The surface this binder covers is a short helical stretch and the loops beside it, where acidic side chains alternate with greasy ones and a proline-rich turn ends in a lysine. It belongs to a 2Fe-2S iron-sulfur cluster-binding protein from Sphingobacterium, and the binder is an 80-residue helical minibinder. Every structure and every outcome below is a computer's prediction; nothing has been tested in an assay, and whether any design truly binds is unknown.

Target sequence: MELINYKKVNIEVIDRDGSQKKNTIEINTEDNLMEVLKKSNYDMRATCGGMGLCADCHCEILSGFNNFPALTDQECETLDTLPMIFPKSRLACQIRTGIYLSNIKIRLINLL
Starting binder sequence: DEKEKKIIKLLKSFPKRFYIMLVKAYAKFKALLKKNGLSLEDFDDPKFIEITDELIENMGSRYGLHWLRFIQKIKEVIKQ

Backbone model:
């Protein structure tokens, strides 16, 4: 039985090695962006289990940043502990999937 | 006014080392909005977004992260 009312969108991902690929992802209320990227075969780890306490899912939002859910203070604090961040850095585990992901571009950041 | 007082109070939610940068950036931001015929209520206007991003270019990445977070909190105050 297929799920009623699910939607698919395309996102563009620049992997850590610089390779760039368009991905079709499924929007649902149960997945965050980290989980979607794992399903698309990207190397996404979550030492903290997706609690926003580690940076294993660190990415940079290259387009559409203003349409993303707001950062929480916890996410901002976690990002601030990293040696290298960007103004539009996010933790993918803190980003619920939604229509705002349609045609966005993101870059996955090195795990170090 | 009351919203301005709430916005200044937002600084307390940030590490103190960012206070001077945020205050200076906020003052410059308001002046740039006014120069372009905008106010804080225009947070969806493309020019508002452009001005927000232009200030980042002069801050460095870590300060830019906190500047964008401050703008998000301002938007929430304005929506109330």
């Amino acid at each position: 039985m297929e799920l009623i009312n699910y939607k698919k969108v395309n996102i563009e991902v620049i992997d850590r090695d610089g390779s760039q690929k368009k991905n079709t992802i499924e929007i649902n209320t149960e997945d965050n962006l980290m989980e979607v990227l794992k399903k698309s075969n990207y190397d996404m780890r979550a030492t903290c289990g997706g609690m926003g306490l580690c940076a294993d899912c660190h990415c940079e939002i290259l387009s559409g940043f203003n349409n993303f859910p707001a950062l929480t203070d916890q996410e901002c604090e976690t990002l601030d502990t990293l040696p290298m961040i960007f103004p539009k850095s996010r933790l993918a585990c803190q980003i619920r999937t939604g229509i705002y992901l349609s045609n966005i571009k993101i870059r996955l950041i090195n795990l170090l | 006014d009351e919203k301005e007082k709430k916005i200044i109070k937002l600084l307390k939610s940030f590490p103190k080392r960012f206070y001077i940068m945020l205050v200076k950036a906020y003052a410059k931001f308001k002046a740039l909005l006014k120069k372009n015929g905008l106010s804080l209520e225009d947070f969806d206007d493309p020019k508002f977004i452009e001005i927000t991003d232009e200030l980042i270019e002069n801050m460095g990445s870590r300060y830019g992260l906190h500047w964008l977070r401050f703008i998000q909190k301002i938007k929430e105050v304005i929506k109330q």

On the target, the acids are D73 and D80, the greasy surface runs through F65, L71, C76, L79, I85, F86 and P87, and the lysine is K88. The binder meets them mostly with helix 4, helped by helices 2 and 3. In each round, mutations are made to the parent, the best design so far, and the result replaces it only if binding is predicted to improve.

Q: The starting design is the first parent. It receives I49M on helix 3 and R62Y, L65T and L68R on helix 4. What happens?

A: The set is predicted to impair binding badly, so the parent stays. In the parent, I49 rests on target N66, R62 pairs with the acid D80 and hydrogen-bonds to the backbone of D80 and L82, L65 fills a greasy area formed by C76, L79, I85 and P87, and L68 covers F65, P87 and K88. The model finds no reliable placement for the variant, so there are no new contacts to read. One likely factor is charge: R62Y gives up the positive partner of D80, while L68R puts a positive charge near K88. The four mutations cannot be separated.

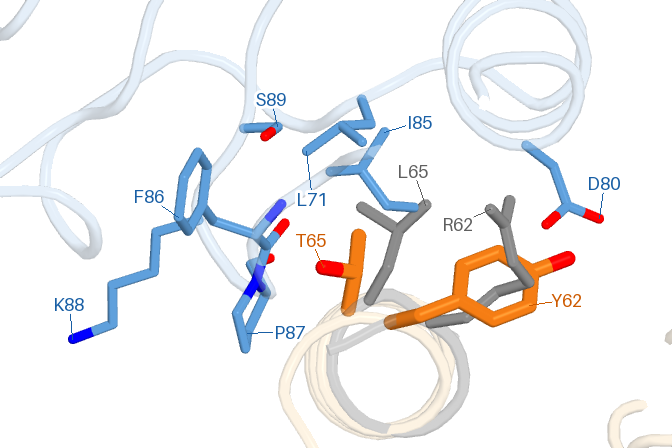
Close-up of R62Y and L65T laid onto the earlier design's pose, with target residues including D80, I85 and P87; the old side chains are gray, the new ones orange and the target's residues blue. Only one of the repeated predictions is pictured each time, with dashes for its possible hydrogen bonds; some don't hold up in repeat predictions, and the text doesn't count them.

Q: The same parent now takes R17F and F18L on helix 2, with R62H and L65I on helix 4. Better or worse?

A: Binding is predicted to be strongly impaired, and the parent is kept. R17 and R62 both form salt bridges with target D80, F18 only grazes that residue, and L65 sits among C76, L79, I85 and P87. Again the variant has no dependable pose. Removing one arginine outright and replacing the other with histidine, which is often neutral, probably leaves D80 poorly matched. L65I keeps a greasy side chain, but its own effect is hidden by the rest.

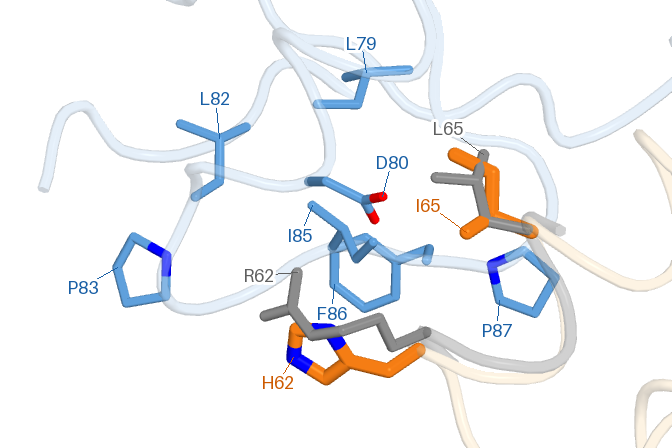
Close-up of L65I and R62H, with target residues including L79, D80, L82 and I85.

Q: Next come L10I on helix 1, I56A on helix 3, and S61P and R69H on helix 4. How does this set fare?

A: This combination is predicted to improve binding, and it becomes the new parent. Position 10 touches nothing on the target before or after. I56 leaned on P87, and A56 now only brushes it. S61 gives up a hydrogen bond to the backbone of I85, while P61 covers I85 and F86. R69 had a salt bridge with D73 and reached L71, T72 and C76; H69 keeps the hydrogen bond to the backbone of L71, still touches L71 and C76, and hydrogen-bonds to D73. Nearby, binder H66 gains contact with C76 and D80, and K75 hydrogen-bonds to N66. The gains around helix 4 may outweigh the losses, but no single mutation can be credited.

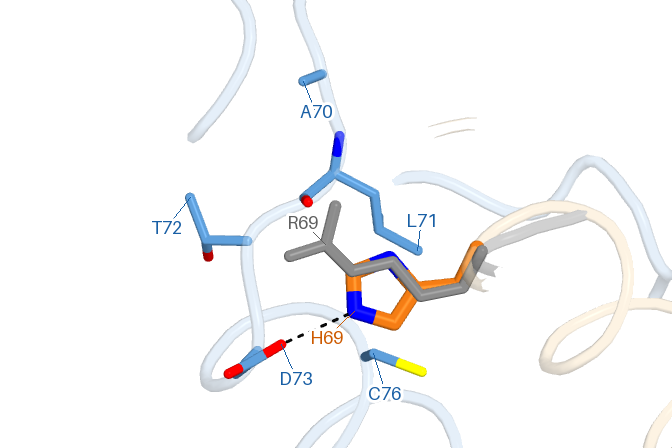
Close-up of R69H, with target residues A70, L71, T72, D73 and C76.

Q: Starting from the new parent, H69N and K75Y are made, both on helix 4. Does the prediction move?

A: Hardly: binding is predicted to stay about the same, and the parent is retained. N69 keeps its hydrogen bond to the backbone of L71 and its contact with L71, but loses C76 and the hydrogen bond to D73. Y75 no longer holds N66. Elsewhere, L65 trades C76 for L71, H66 slips off D80, Q72 bonds to the backbone of F68 rather than L71, and K73 settles on A70. Small gains and losses seem to cancel, perhaps because asparagine is still polar enough to serve the L71 backbone.

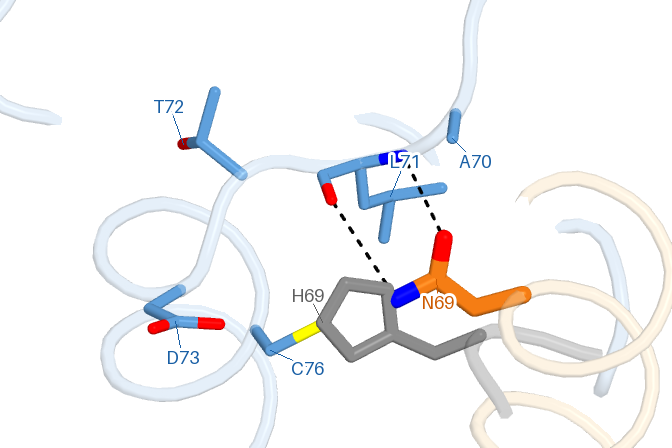
Close-up of H69N, with target residues A70, L71, T72, D73 and C76.

Q: Two helix 4 mutations, R62F and L65V, go into the same parent. What is the verdict?

A: They are predicted to impair binding severely, and the parent is unchanged. R62 supplies the salt bridge with D80 and the hydrogen bonds to the backbone of D80 and L82; L65 fills the space by C76, L79, I85 and P87. With no trustworthy pose for the variant, only the lost chemistry can be discussed. Phenylalanine has neither charge nor polar groups to offer D80, which probably hurts, though valine's smaller size may also contribute.

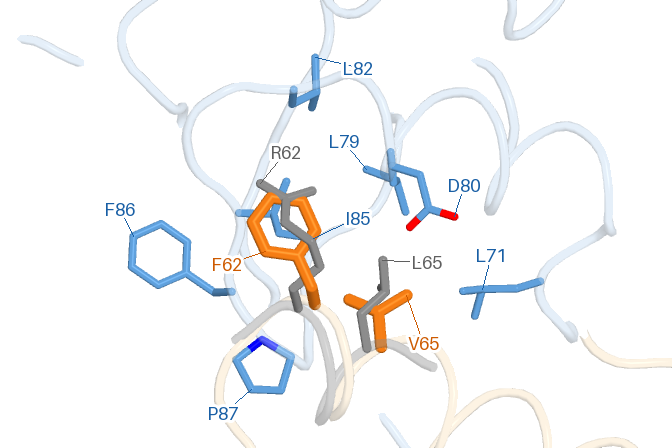
Close-up of L65V and R62F, with target residues including L79, D80, L82 and I85.

Q: Now the parent takes R17P on helix 2, I49V and E57Q on helix 3, and P61L on helix 4. What follows?

A: Binding is predicted to be impaired, and the parent holds its place. P17 makes no lasting contact, so the salt bridge between R17 and D80 is gone. V49 touches N66 more weakly than I49 did, and Q57 loses E57's slight contact with P87. L61 moves from I85 and F86 to M84 and F86. H69 gains contact with D73, but H66 loses D80. The weaker hold on D80 is a plausible cause, since proline carries no charge, but the set was tested only together.

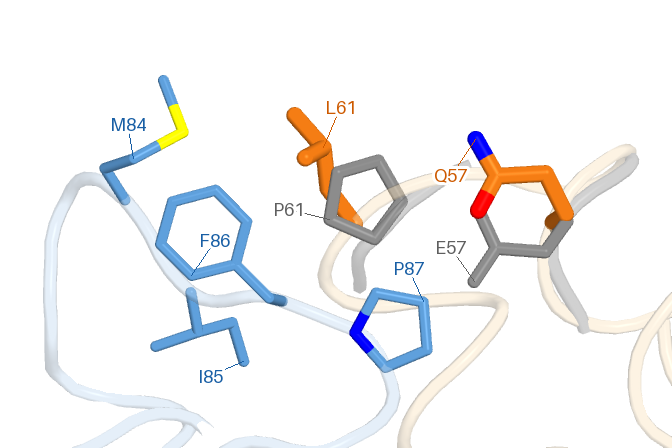
Close-up of P61L and E57Q, with target residues M84, I85, F86 and P87.

Q: Four helix 4 mutations are combined on the parent: R62Y, H66R, L68Y and Q72F. Do they help?

A: No, they are predicted to impair binding, and the parent carries on. This time the pose is readable. Y62 still touches D80 and I85 and hydrogen-bonds to the backbone of L82, but it loses the salt bridge with D80 and the bond to that residue's backbone. R66 builds its own salt bridge with D80 and stays on C76. Y68 covers the same F65, P87 and K88 as leucine did. F72 reaches F65, A70 and L71 but drops the hydrogen bond to the backbone of L71. L65 swaps C76 for L71, and K75 now bonds to the backbone of N66. Moving the positive charge from 62 to 66 apparently doesn't make up for the polar contacts lost.

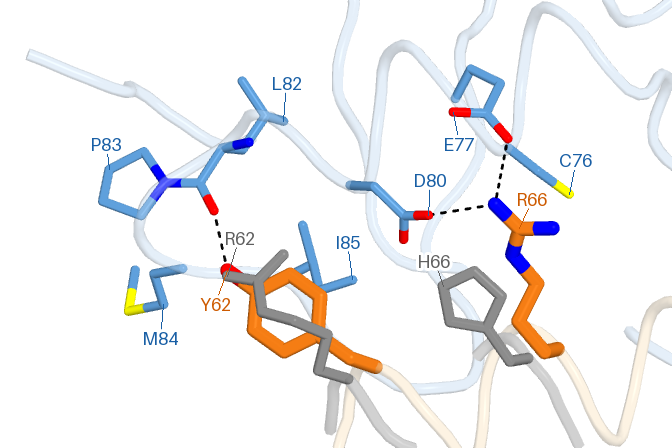
Close-up of R62Y and H66R, with target residues including C76, D80, L82 and I85.

Q: What if the parent receives A56L on helix 3 and H66N on helix 4?

A: The pair is predicted to impair binding, so the parent remains. L56 gains a fuller contact with P87, where A56 had only a light one. N66, however, merely skims C76 and D80, both of which H66 covered. Asparagine is smaller and lacks histidine's aromatic ring, so the lost cover at position 66 probably matters more than the gain at 56, although the two were never tested apart.

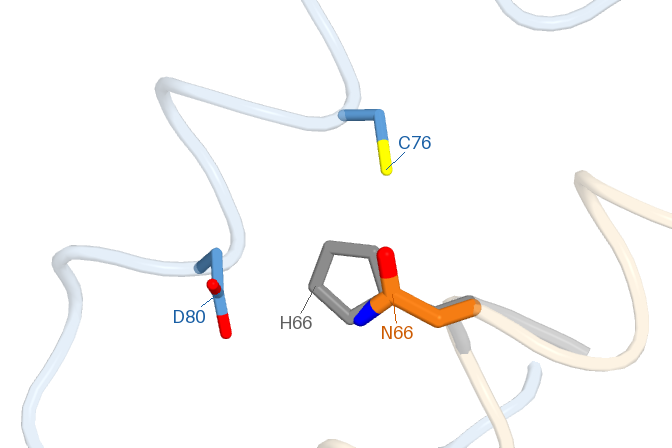
Close-up of H66N, with target residues C76 and D80.

Q: P61W, G64Y, L65V and K75V, all on helix 4, are made in the parent. Does the extra bulk pay?

A: It does not: binding is predicted to be greatly impaired, and the parent stands. P61 covers I85 and F86, G64 lies lightly by P87, L65 fills its greasy area, and K75 hydrogen-bonds to N66. No confident arrangement emerges for the variant. Two large aromatic rings on one stretch of helix may simply be too big for the space, but the contacts cannot confirm it.

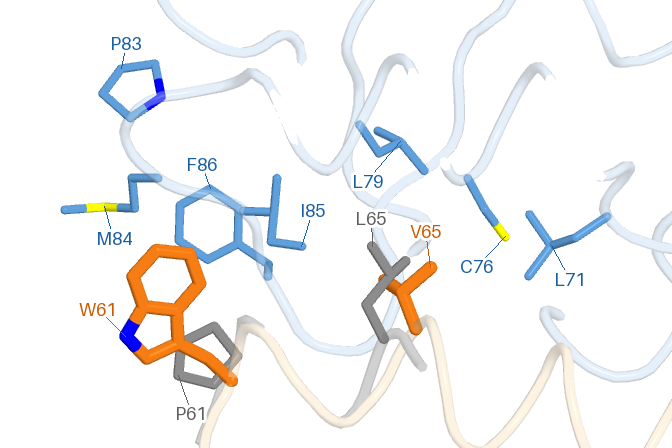
Close-up of L65V and P61W, with target residues including C76, L79, I85 and F86.

Q: R62F is paired with G64L, again on helix 4 of the parent. What is the result?

A: Binding is predicted to suffer heavily, and the parent is kept. R62 holds D80 by charge and the backbone of D80 and L82 by hydrogen bonds, while G64 sits close to P87 with no side chain at all. The variant's pose is unreliable. A greasy ring in place of a positive charge beside D80 is a likely problem; leucine at 64 may add crowding, and the pair doesn't say which weighs more.

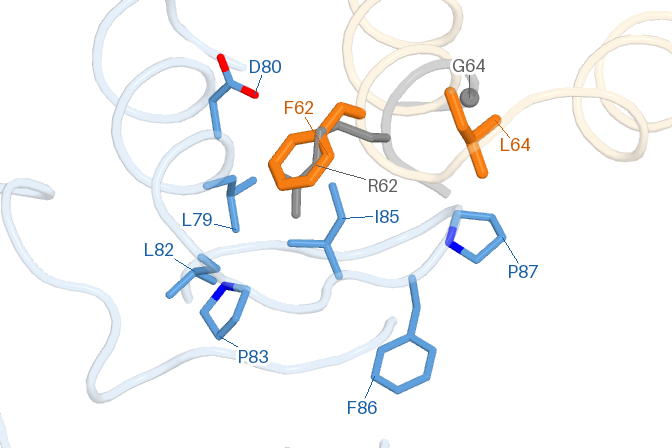
Close-up of R62F and G64L, with target residues including D80, L82, I85 and P87.

Q: The parent is given F18Y on helix 2 and H69Y on helix 4. Where does that lead?

A: These mutations are predicted to improve binding, and the variant becomes the parent. F18 only grazed D80; Y18 lies against it and hydrogen-bonds to it. H69 gives way to a tyrosine that touches L71, T72, D73 and C76 and hydrogen-bonds to D73's side chain and backbone, though the bond to the backbone of L71 is lost. L65 also lets go of C76. Tyrosine joins an aromatic ring to a polar hydroxyl, which probably suits greasy surface beside an acid. The two share the credit.

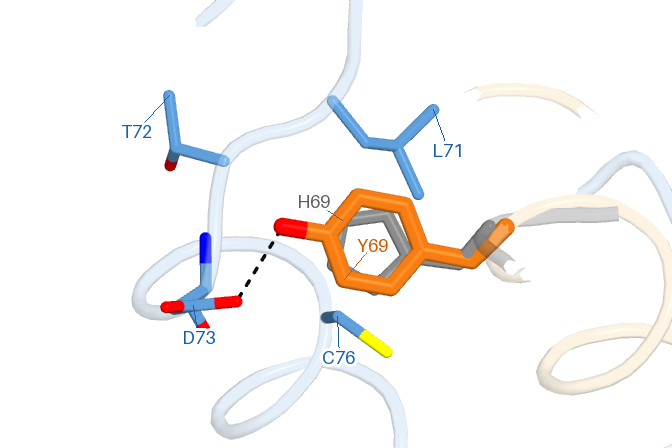
Close-up of H69Y, with target residues L71, T72, D73 and C76.

Q: The updated parent takes D1N at its loop start, F48Y on helix 3, and L65F and I78M on helix 4. What changes?

A: Binding is predicted to improve, and this version is carried forward as the parent. Positions 1, 48 and 78 have no steady contact with the target before or after, so the visible change is at 65. There L65 met L79, I85 and P87, while F65 meets those three plus L71, C76 and S89. I49 loses N66, and P61 loosens from I85 and F86. The larger greasy ring probably covers more of the greasy surface, but the other three mutations were not tested separately.

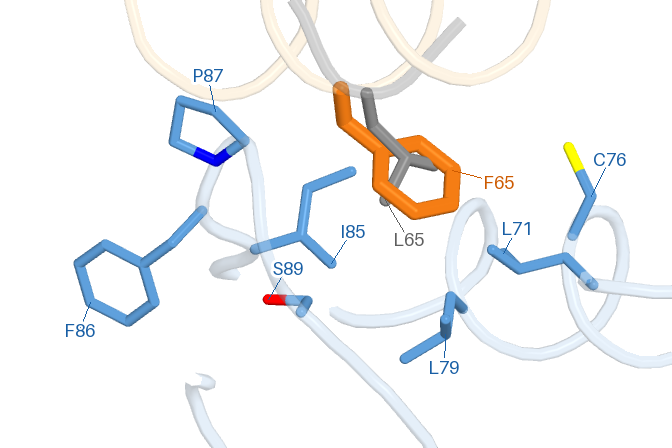
Close-up of L65F, with target residues including L71, C76, L79, I85 and P87.

Q: P61Y and Y69K are made on helix 4 of this parent. Is lysine a good partner for D73?

A: The pair is predicted to impair binding, and the parent is retained. K69 does form a salt bridge with D73, hydrogen-bonds to the backbone of L71 and still touches C76. It loses contact with L71 and tyrosine's hydrogen bonds to D73. Y61 rests more firmly on F86 and P87 than P61 did. Lysine supplies charge but no aromatic ring, which may be why the new salt bridge isn't enough.

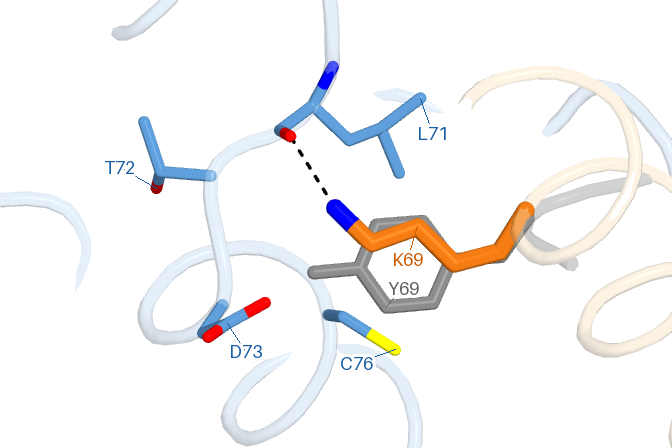
Close-up of Y69K, with target residues L71, T72, D73 and C76.

Q: D53N on helix 3 joins F65Y, L68N and Y69R on helix 4 of the parent. How does it score?

A: Binding is predicted to be very much impaired, and the parent survives. D53 pairs with K88, F65 covers the greasy surface from L71 to S89, L68 lies over F65, P87 and K88 of the target, and Y69 serves L71, C76 and D73. The model cannot place the variant with confidence. Losing D53's negative charge and putting polar asparagine at 68 both remove chemistry that fits, but blame cannot be divided among the four.

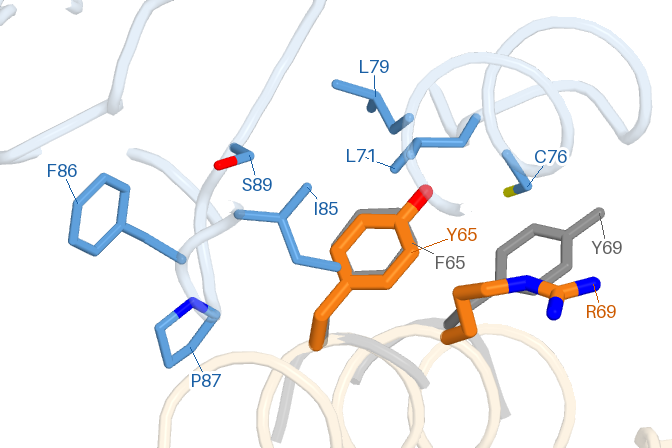
Close-up of F65Y and Y69R, with target residues including L71, C76, I85 and P87.

Q: Two small helix 4 mutations, P61A and G64T, are tried on the parent. What do they do?

A: They are predicted to impair binding drastically, so the parent is unchanged. Yet A61 sits more firmly on F86 and P87, and T64 gains P87. The one listed loss is the salt bridge between D53 and K88. That lost charge pairing may contribute, but the contacts don't fully explain so large a drop.

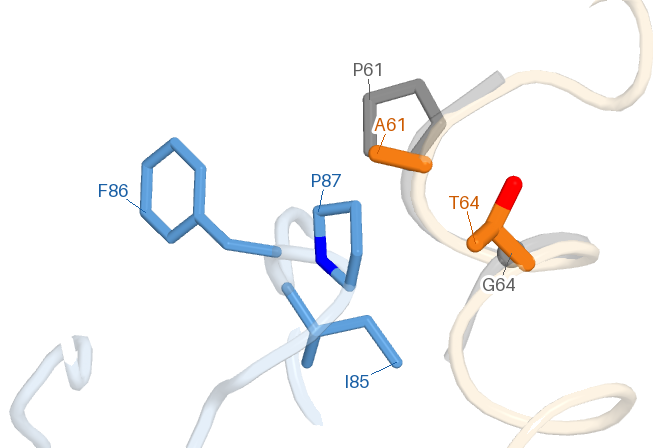
Close-up of P61A and G64T, with target residues I85, F86 and P87.

Q: Finally, the parent takes R17K on helix 2, D53Q on helix 3, and G64A and L68A on helix 4. What is the outcome?

A: Binding is predicted to be impaired by a wide margin, and the parent stays. K17 keeps the positive charge but only skims D80, without the salt bridge. Q53 has no charge for K88 and makes no lasting contact. A64 gains P87, whereas A68 keeps only a trace of P87 and loses F65 and K88. The combined loss of charge pairing and greasy cover probably outweighs that one gain.

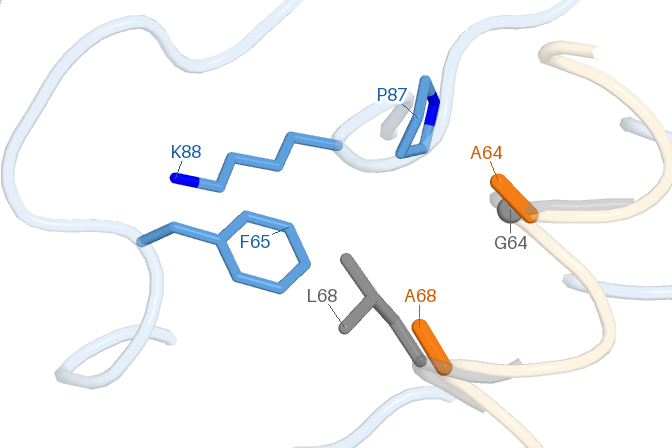
Close-up of L68A and G64A, with target residues F65, P87 and K88.

The best design overall is therefore the one that gained D1N, F48Y, L65F and I78M, built on the two earlier improvements. It is predicted to bind far better than the starting design.

Final binder sequence: NEKEKKIIKILKSFPKRYYIMLVKAYAKFKALLKKNGLSLEDFDDPKYIEITDELAENMGPRYGFHWLYFIQKIKEVMKQ

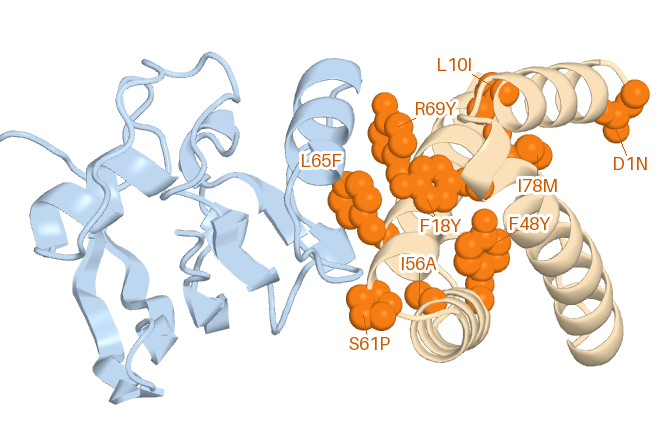
The whole final complex, with the target in pale blue, the binder in pale orange and the side chains that differ from the start as orange spheres.

Q: What, then, does this target want from a binder?

A: The predictions favor a helix 4 that alternates positive, greasy and aromatic side chains. Arginine at 62 suits D80 and the nearby backbone; tyrosine, histidine and phenylalanine there all came in losing sets. Arginine at 17 and tyrosine at 18 add to the hold on D80. Position 65 wants a large greasy side chain, with phenylalanine favored; threonine, valine, isoleucine and tyrosine appeared only in sets that fared far worse. Position 69 favors tyrosine, which meets both D73 and its greasy neighbors. Histidine and asparagine were tolerated there, while lysine and a return to arginine came in losing sets. Leucine at 68 covers F65, P87 and K88, histidine at 66 lies on D80, and aspartate at 53 answers K88. Glycine at 64 is best left alone, as every replacement came in a set that fared far worse. Most of these mutations were tested together, so each preference is a lead, not a proof. The things to avoid are uncharged side chains facing D80, loss of the negative charge opposite K88, and small or polar side chains where helix 4 covers greasy surface.